# Reshaping a minibinder against a clostridial agmatinase

The target is an agmatinase from Clostridia, an enzyme that converts agmatine into putrescine and urea. The binding site consists mostly of loops, with a short stretch of helix alongside.

The target sequence, which may be one domain of the protein: MFTGPKVVTLLNFDDTLAKQEELRRFPHDLVDLRDLKGTRMYCAPEVLGEIATRLGKTKRGITLIGSGDFHYVSYLLLAAMTRPFTLILFDNHADLKQDHPHAPLSCASWVARALELPYLQKAIIIGTRGDEMRWVPPRHREKVLFLFFTGKAWLRQVLNNSTGTVYISIDKDVLCREDAVTNWEQGSMTLAELLLALREITQQKEVAAADVCGEAPLHPLDQLRPAGREAIRKNMRANVMILRTLLLAGSYKKAS

The starting binder, 63 residues in three helices: GLRAAMDPHFRDLMRFARRNGFSEEQVEDLFESLYQVAKSQFPGKPPAEIRAVLERLIEKFRR

In silico complex, binder last:
Amino acid sequence: MFTGPKVVTLLNFDDTLAKQEELRRFPHDLVDLRDLKGTRMYCAPEVLGEIATRLGKTKRGITLIGSGDFHYVSYLLLAAMTRPFTLILFDNHADLKQDHPHAPLSCASWVARALELPYLQKAIIIGTRGDEMRWVPPRHREKVLFLFFTGKAWLRQVLNNSTGTVYISIDKDVLCREDAVTNWEQGSMTLAELLLALREITQQKEVAAADVCGEAPLHPLDQLRPAGREAIRKNMRANVMILRTLLLAGSYKKAS
Amino acid sequence: GLRAAMDPHFRDLMRFARRNGFSEEQVEDLFESLYQVAKSQFPGKPPAEIRAVLERLIEKFRR
Repeated sequence: MFTGPKVVTLLNFDDTLAKQEELRRFPHDLVDLRDLKGTRMYCAPEVLGEIATRLGKTKRGITLIGSGDFHYVSYLLLAAMTRPFTLILFDNHADLKQDHPHAPLSCASWVARALELPYLQKAIIIGTRGDEMRWVPPRHREKVLFLFFTGKAWLRQVLNNSTGTVYISIDKDVLCREDAVTNWEQGSMTLAELLLALREITQQKEVAAADVCGEAPLHPLDQLRPAGREAIRKNMRANVMILRTLLLAGSYKKAS
Repeated sequence: GLRAAMDPHFRDLMRFARRNGFSEEQVEDLFESLYQVAKSQFPGKPPAEIRAVLERLIEKFRR
């Protein structure tokens, strides 16, 4: 069941969500970040502090981050957790590429930084390929589980290996190009598969908070082109369906 | 300012980014991010050392 505040927050770094009209009809808070410099892909501590200031003390239920370039914001959101939890990350990338303990925070490395957080008990990363364990510091290797979404066993492993409380982070680059359009290399998960997994997780776990990223940064003229309009429509549908699944599934599934 | 001083490296980053589908605005944001990171890791270092760090960070985007 989603147990966090039923508050949707939209982060606006670069207007990628601005044209998603159905998404914007949800009750939401908007955090305008467009005037901040130094936010793309890498984030210095001073800039991260400014982002944190703008997020303020607003309750954090479900956060739409925008482009995957800003996925490192998930680190900031995880750092606000005050109880033991499991990170469940749907992503085409493990975001573990940290060369040394003091490497900069980035969209490619934020999970490695998050493994140092006191309340993070396990990170379950779904959708990557290859040998991503090599990036995990030896002291944290027992905390990390990589799964690929073939068959049905992977979702049982998510549920069996998660703590009672979970945080869900979704990079839509885990999805196939029919279901989302992002500026990063995309995987092969269907939106239907993702939504099914989210329903099962919300039925069996306490989902304390969630975030979503993965967009196509759009030039203002992209709306004049069929491909640009299609990208907006796909991403809006995915975002709306993810929100509905997280916010509503647990509320209507009570058994006597 | 700093962007103007680092123009040759900004152009190199732009070429890499265009080959890989980044917009010019994304590249400018990325350059500023990398500069802020380099500056924060080496406070008080002369500009030449900050530039050297930034060059190494940019190299990651060529490969």

All structures and binding changes here are computed, not measured. Each design adds substitutions to the best binder so far, called the working design.

## 1. H9I and Q26R

In the H9I/Q26R variant, predicted binding is stronger than in the starting binder. Gln26, on binder helix 2, rests against target Arg40 and Pro217. The longer, positive arginine keeps the Arg40 contact, reaches target Met41, forms a salt bridge with Asp69 and hydrogen-bonds to the Asn183 backbone. These links probably explain the gain, since binder position 9 makes no lasting contact before or after. Both substitutions carry forward.

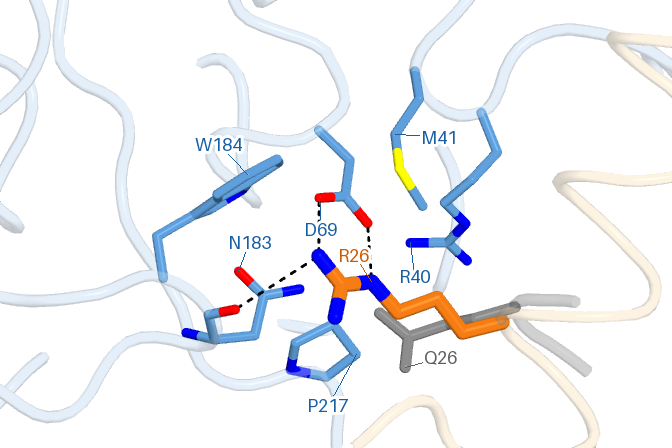
Q26R near target Arg40, Asp69 and Asn183, with the old side chain gray, the new one orange and target residues blue. These views use one predicted model apiece and draw its polar contacts as dashes; only those that persist from model to model count as bonds in the text.

## 2. S33Y, S40N and Q41F

Taken together, S33Y, S40N and Q41F appear to strongly disfavor modelled binding, and no reliable complex emerges. In the working design, binder Ser33 hydrogen-bonds to the backbone of target Gly38, Thr39, Arg40 and Tyr42. A tyrosine ring is probably too big for that niche, though replacing binder Ser40, which bonds to target Glu46, may also hurt.

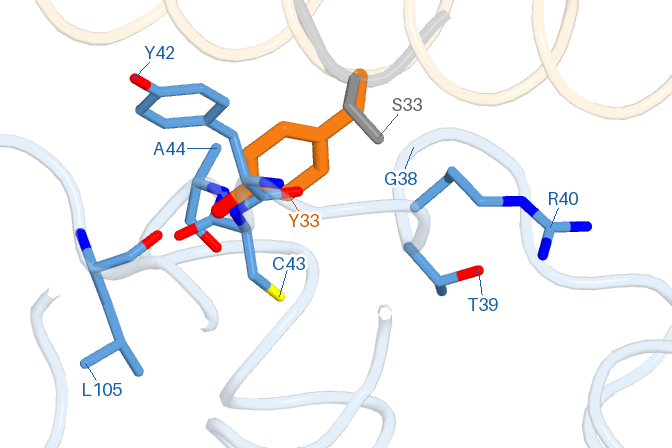
S33Y laid onto the earlier pose, beside target Gly38, Thr39, Arg40 and Tyr42.

## 3. M14Q, R26Q and D29E

Following M14Q, R26Q and D29E, the binder is expected to hold far less tightly, and its placement becomes uncertain. Glutamine cannot reproduce Arg26's salt bridge to target Asp69, while D29E lengthens the acid paired with target Arg40. The starting binder docks with Gln26, so that reversion may be only part of the explanation.

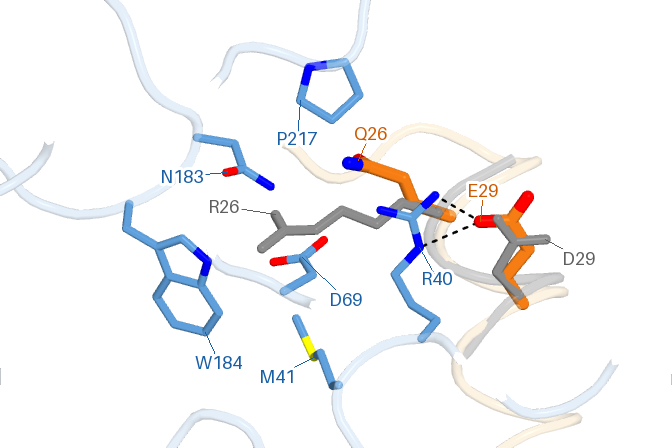
R26Q and D29E near target Arg40, Asp69 and Asn183.

## 4. D29W, S33Q and L57F

With D29W, S33Q and L57F, predicted binding is far weaker than in the working design, with no dependable pose. Tryptophan removes the charge facing target Arg40, glutamine may crowd the serine's niche, and phenylalanine enlarges a side chain lying against target Tyr42. Any of these could contribute.

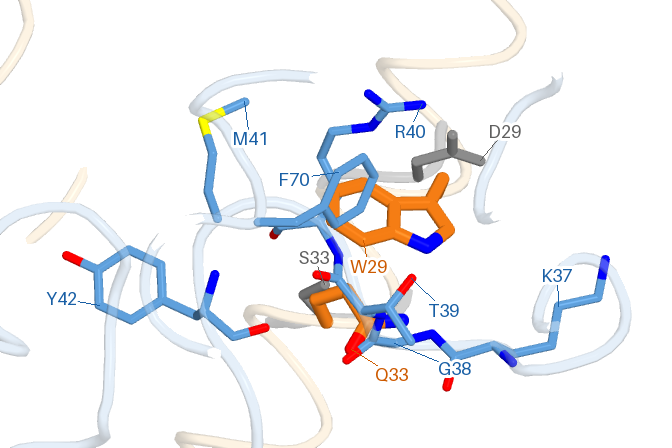
S33Q and D29W laid onto the earlier pose, near target Gly38, Arg40 and Tyr42.

## 5. E32F, S33K and Q36I

As a set, E32F, S33K and Q36I are predicted to weaken binding sharply, leaving the docking unresolved. Binder Glu32 and Gln36 ordinarily touch target Gly38 and Val47, respectively. The likelier problem is lysine, whose long chain is a poor stand-in for a small hydroxyl tucked against the target backbone.

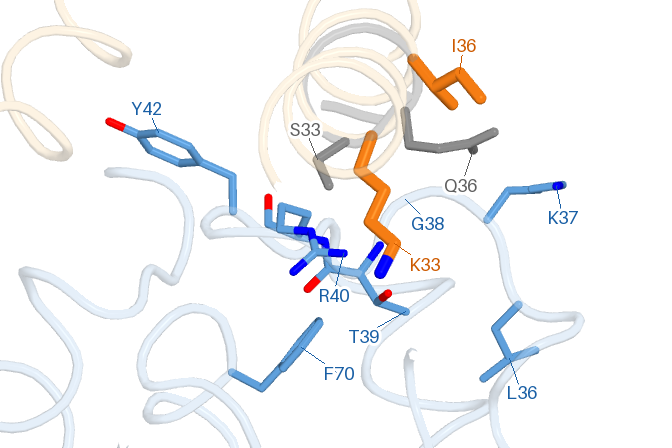
S33K and Q36I laid onto the earlier pose, near target Lys37, Gly38 and Tyr42.

## 6. S33V, S40Y and R63Y

After S33V, S40Y and R63Y, the expected grip is much looser, and no trustworthy pose remains. Valine is fairly small, but it is branched and lacks a hydroxyl, suggesting that modest size alone is not enough at binder position 33. S40Y clouds the comparison by also replacing the partner of target Glu46.

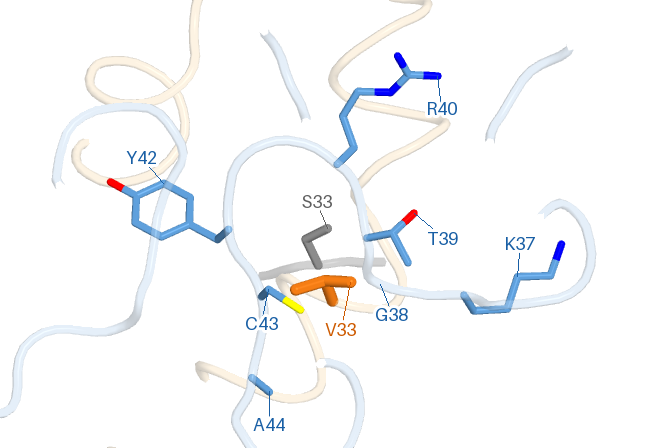
S33V laid onto the earlier pose, beside target Gly38, Thr39, Arg40 and Tyr42.

## 7. R26V and R63P

In the R26V/R63P variant, computed binding is weaker. Binder Val26 still touches target Arg40 but gives up the arginine's links to Met41, Asp69 and Asn183. Binder Arg63 only grazes target Glu185 to begin with, so the missing reach and charge at position 26 probably matter more.

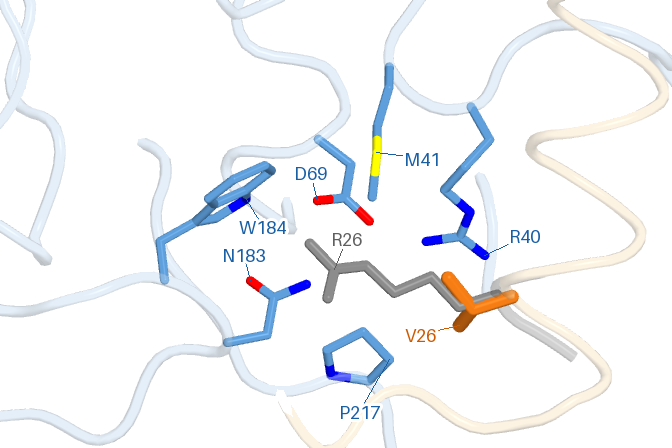
R26V near target Arg40, Asp69 and Asn183.

## 8. Q41L, F42Y and F61H

Together, Q41L, F42Y and F61H appear to favor modelled binding. Binder His61 trades some of phenylalanine's nonpolar contacts for hydrogen bonds to target Tyr42 and the Lys97 backbone. Binder Leu41 settles against target Pro45 and Pro104, suitably nonpolar partners, while the binder's own Tyr42 just brushes Pro104. Either the polar bonds or the packing could account for the gain, and all three substitutions carry forward.

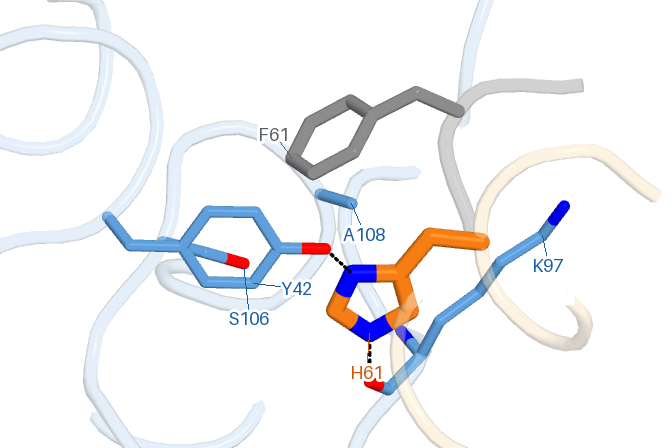
F61H near target Tyr42, Lys97 and Ala108, with the old binder laid onto the new pose.

## 9. F22M, L30A and Q36R

Following F22M, L30A and Q36R, the binder is predicted to hold far more tightly. Its Met22 keeps the contact with target Met41, its Ala30 retains target Tyr42 but releases Met41, and its Arg36 lies against target Lys37.

The binder also shifts, bringing helix 1 into play: Pro8 meets target His100, and the previously introduced Ile9 meets target Tyr42 and Pro104. Binder Ser40 loses its hydrogen bond, and Leu41 its proline contacts. Less bulk at positions 22 and 30 may permit this new seating, though no substitution is tested alone. This becomes the working design.

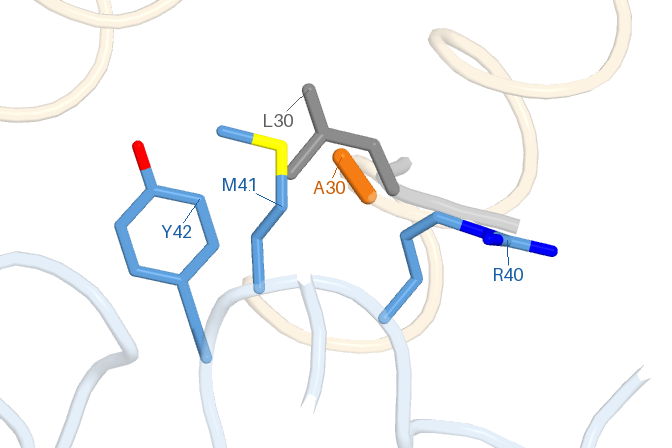
L30A beside target Arg40, Met41 and Tyr42.

## 10. A4E, D29E and P47A

With A4E, D29E and P47A, predicted binding is far weaker. Binder Glu29 preserves the salt bridge to target Arg40, and the other two positions make no stable contact. However, the pose moves, and binder Pro8 and Ile9 lose their newly gained packing. That loss may explain the drop, but the local contacts do not explain the movement.

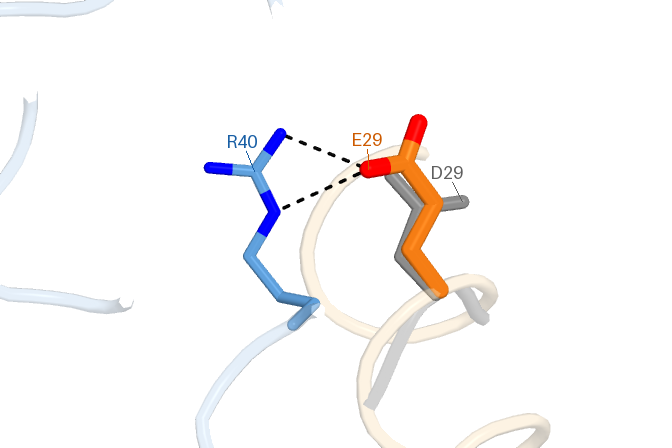
D29E beside target Arg40.

## 11. A5L, R19D and L34M

In combination, A5L, R19D and L34M appear to strongly disfavor computed binding. Binder position 5 loses target His102, and the charge reversal at 19 removes a salt bridge to target Glu185. Binder Met34 still touches target Tyr42, but Pro8 and Ile9 lose contacts as the pose shifts, pointing to helix 1 as the likely source of the damage.

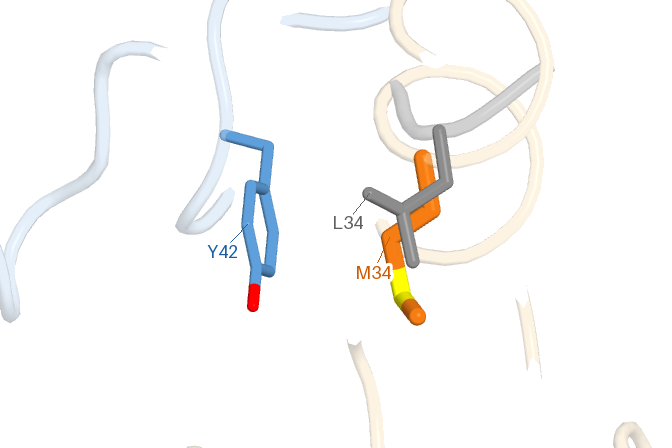
L34M beside target Tyr42.

## 12. G1S and D29E

After G1S and D29E, the binder is expected to hold less tightly. Its first residue has no steady partner, and Glu29 again pairs with target Arg40 while binder Pro8 and Ile9 lose packing. Glutamate's extra carbon may preserve the salt bridge at the cost of nudging the whole binder.

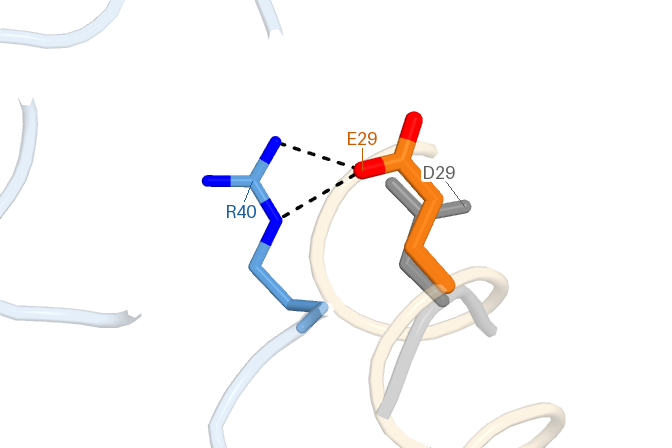
D29E next to target Arg40.

## 13. F16L, R26F and L34V

In the F16L/R26F/L34V variant, modelled binding is much weaker. Binder Leu16 loses the ring's contacts with target Met41 and Trp184. Binder Phe26 leans on target Arg40 and Met41 but cannot replace arginine's polar bonds. Although Val34 keeps hold of target Tyr42, the pose shifts, and losses on both binder helices plausibly add up.

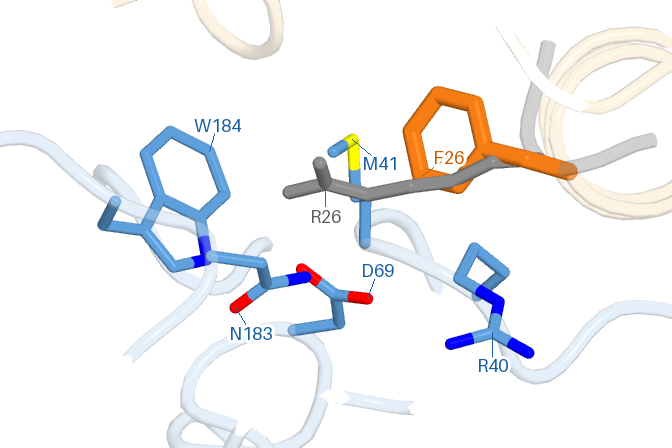
R26F near target Arg40, Met41, Asp69 and Asn183.

## 14. L13F, F16N and L41F

Taken together, L13F, F16N and L41F appear roughly neutral for predicted binding. Binder Phe13 covers target Met41 and Tyr42 as leucine does, Asn16 keeps target Trp184 but loses Met41, and Phe41 makes fuller contact with target His102. Binder Ile9 and Ala30 lose target Tyr42. Gains and losses may cancel, and the working design stays unchanged.

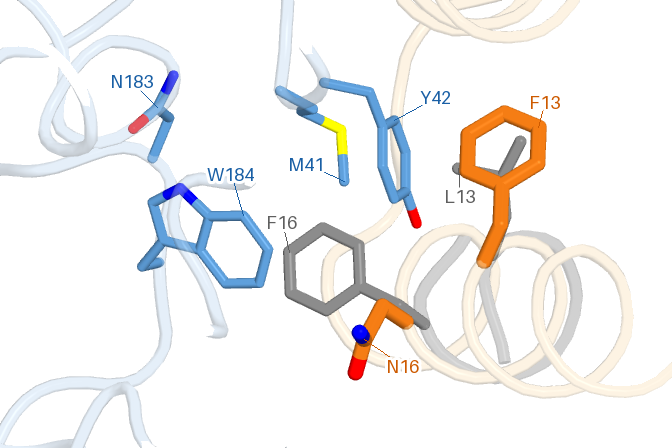
L13F and F16N near target Met41, Tyr42 and Trp184.

## 15. M22F, A30W and S33H

Following M22F, A30W and S33H, expected binding falls steeply, and the binder cannot be placed reliably. Its small Ala30 and Ser33 both sit against target Tyr42 in the working design, so two rings here probably overcrowd the loop.

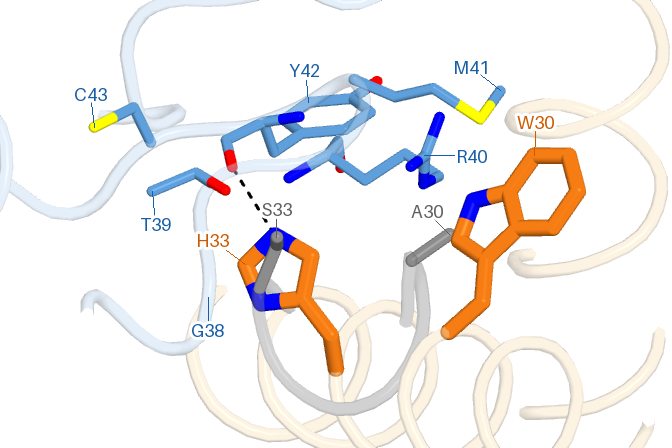
S33H and A30W laid onto the earlier pose, near target Gly38, Met41 and Tyr42.

## 16. I9L, F16M and R26K

With I9L, F16M and R26K, computed binding is far weaker. Lysine keeps the positive charge but misses target Asp69 and Asn183, ending up beside the similarly charged Arg40. Arginine's reach and forked tip therefore seem important. Binder helix 1 suffers too as the pose shifts: Leu9 has no steady contact, and Met16 loses target Trp184.

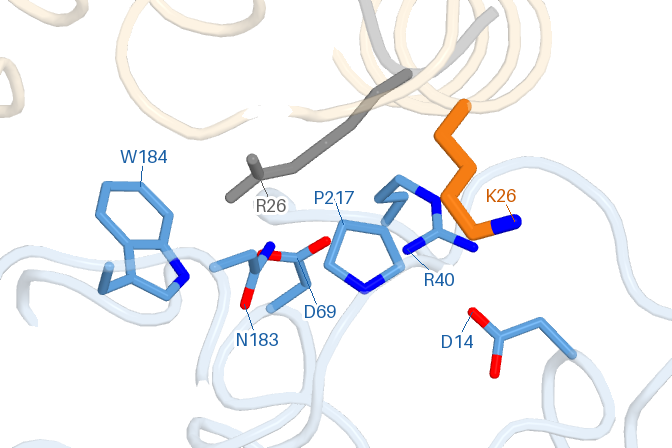
R26K near target Arg40, Asp69 and Asn183.

## 17. D12Q, S33M and L34F

As a group, D12Q, S33M and L34F are predicted to impair binding severely, giving no credible pose. D12Q removes both a salt bridge to target Lys97 and a possible repulsion from Asp99. Methionine lacks the hydroxyl of binder Ser33, again a likely culprit, while Phe34 may crowd target Tyr42.

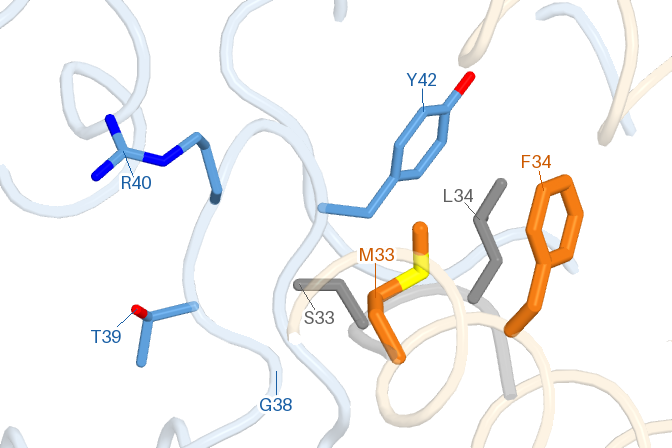
S33M and L34F laid onto the earlier pose, beside target Gly38, Thr39, Arg40 and Tyr42.

## 18. E28R and P47A

After E28R and P47A, the binder is expected to hold far less tightly. Neither position steadily touches the target before or after, yet the pose changes and binder Pro8 and Ile9 lose packing. Direct contacts cannot explain this shift, which may reflect altered charge or helix geometry.

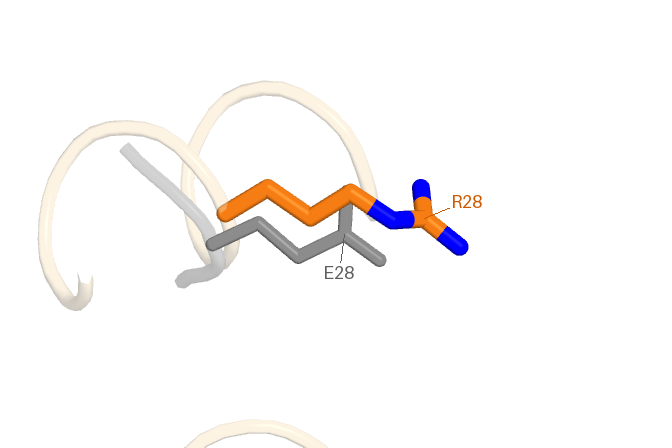
E28R, with no target residue close enough to draw.

## What this target wants

The best binder overall is design 9, with far stronger predicted binding than the start and a confidently modelled interface. It carries H9I, F22M, Q26R, L30A, Q36R, Q41L, F42Y and F61H.

Its sequence: GLRAAMDPIFRDLMRFARRNGMSEERVEDAFESLYRVAKSLYPGKPPAEIRAVLERLIEKHRR

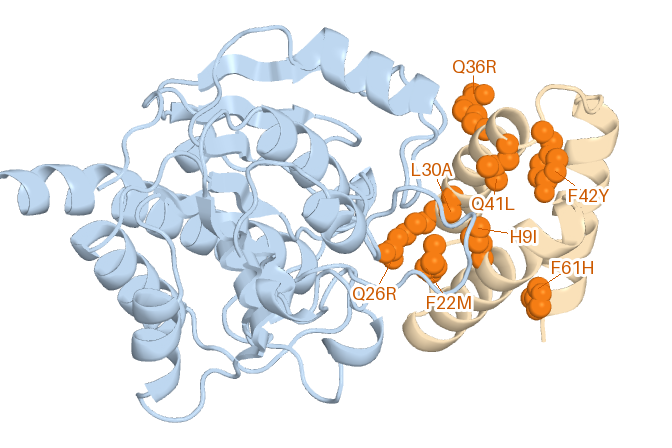
The final complex, with the target pale blue, the binder pale orange and side chains that differ from the start as orange spheres.

On binder helix 2, the predictions favor three polar anchors: a small serine at 33 to bond with the target's loop backbone, arginine at 26 to reach target Asp69 and Asn183, and aspartate at 29 to pair with target Arg40.

Around target Met41 and Tyr42, they favor nonpolar packing from binder Ile9, Leu13, Phe16, Met22, Ala30 and Leu34, with some latitude at 13 and 16. The preferred pose keeps helix 1 engaged, with binder Pro8 on target His100, and binder Arg11, Asp12 and Arg19 paired with target Asp99, Lys97 and Glu185, respectively.

The predictions argue against replacing binder Ser33 or Arg26, lengthening Asp29 or adding bulk at position 30, although each change comes bundled with others. Even substitutions away from the interface deserve caution, since every design that pulls binder Pro8 off target His100 and Ile9 off target Pro104 is predicted to bind more weakly.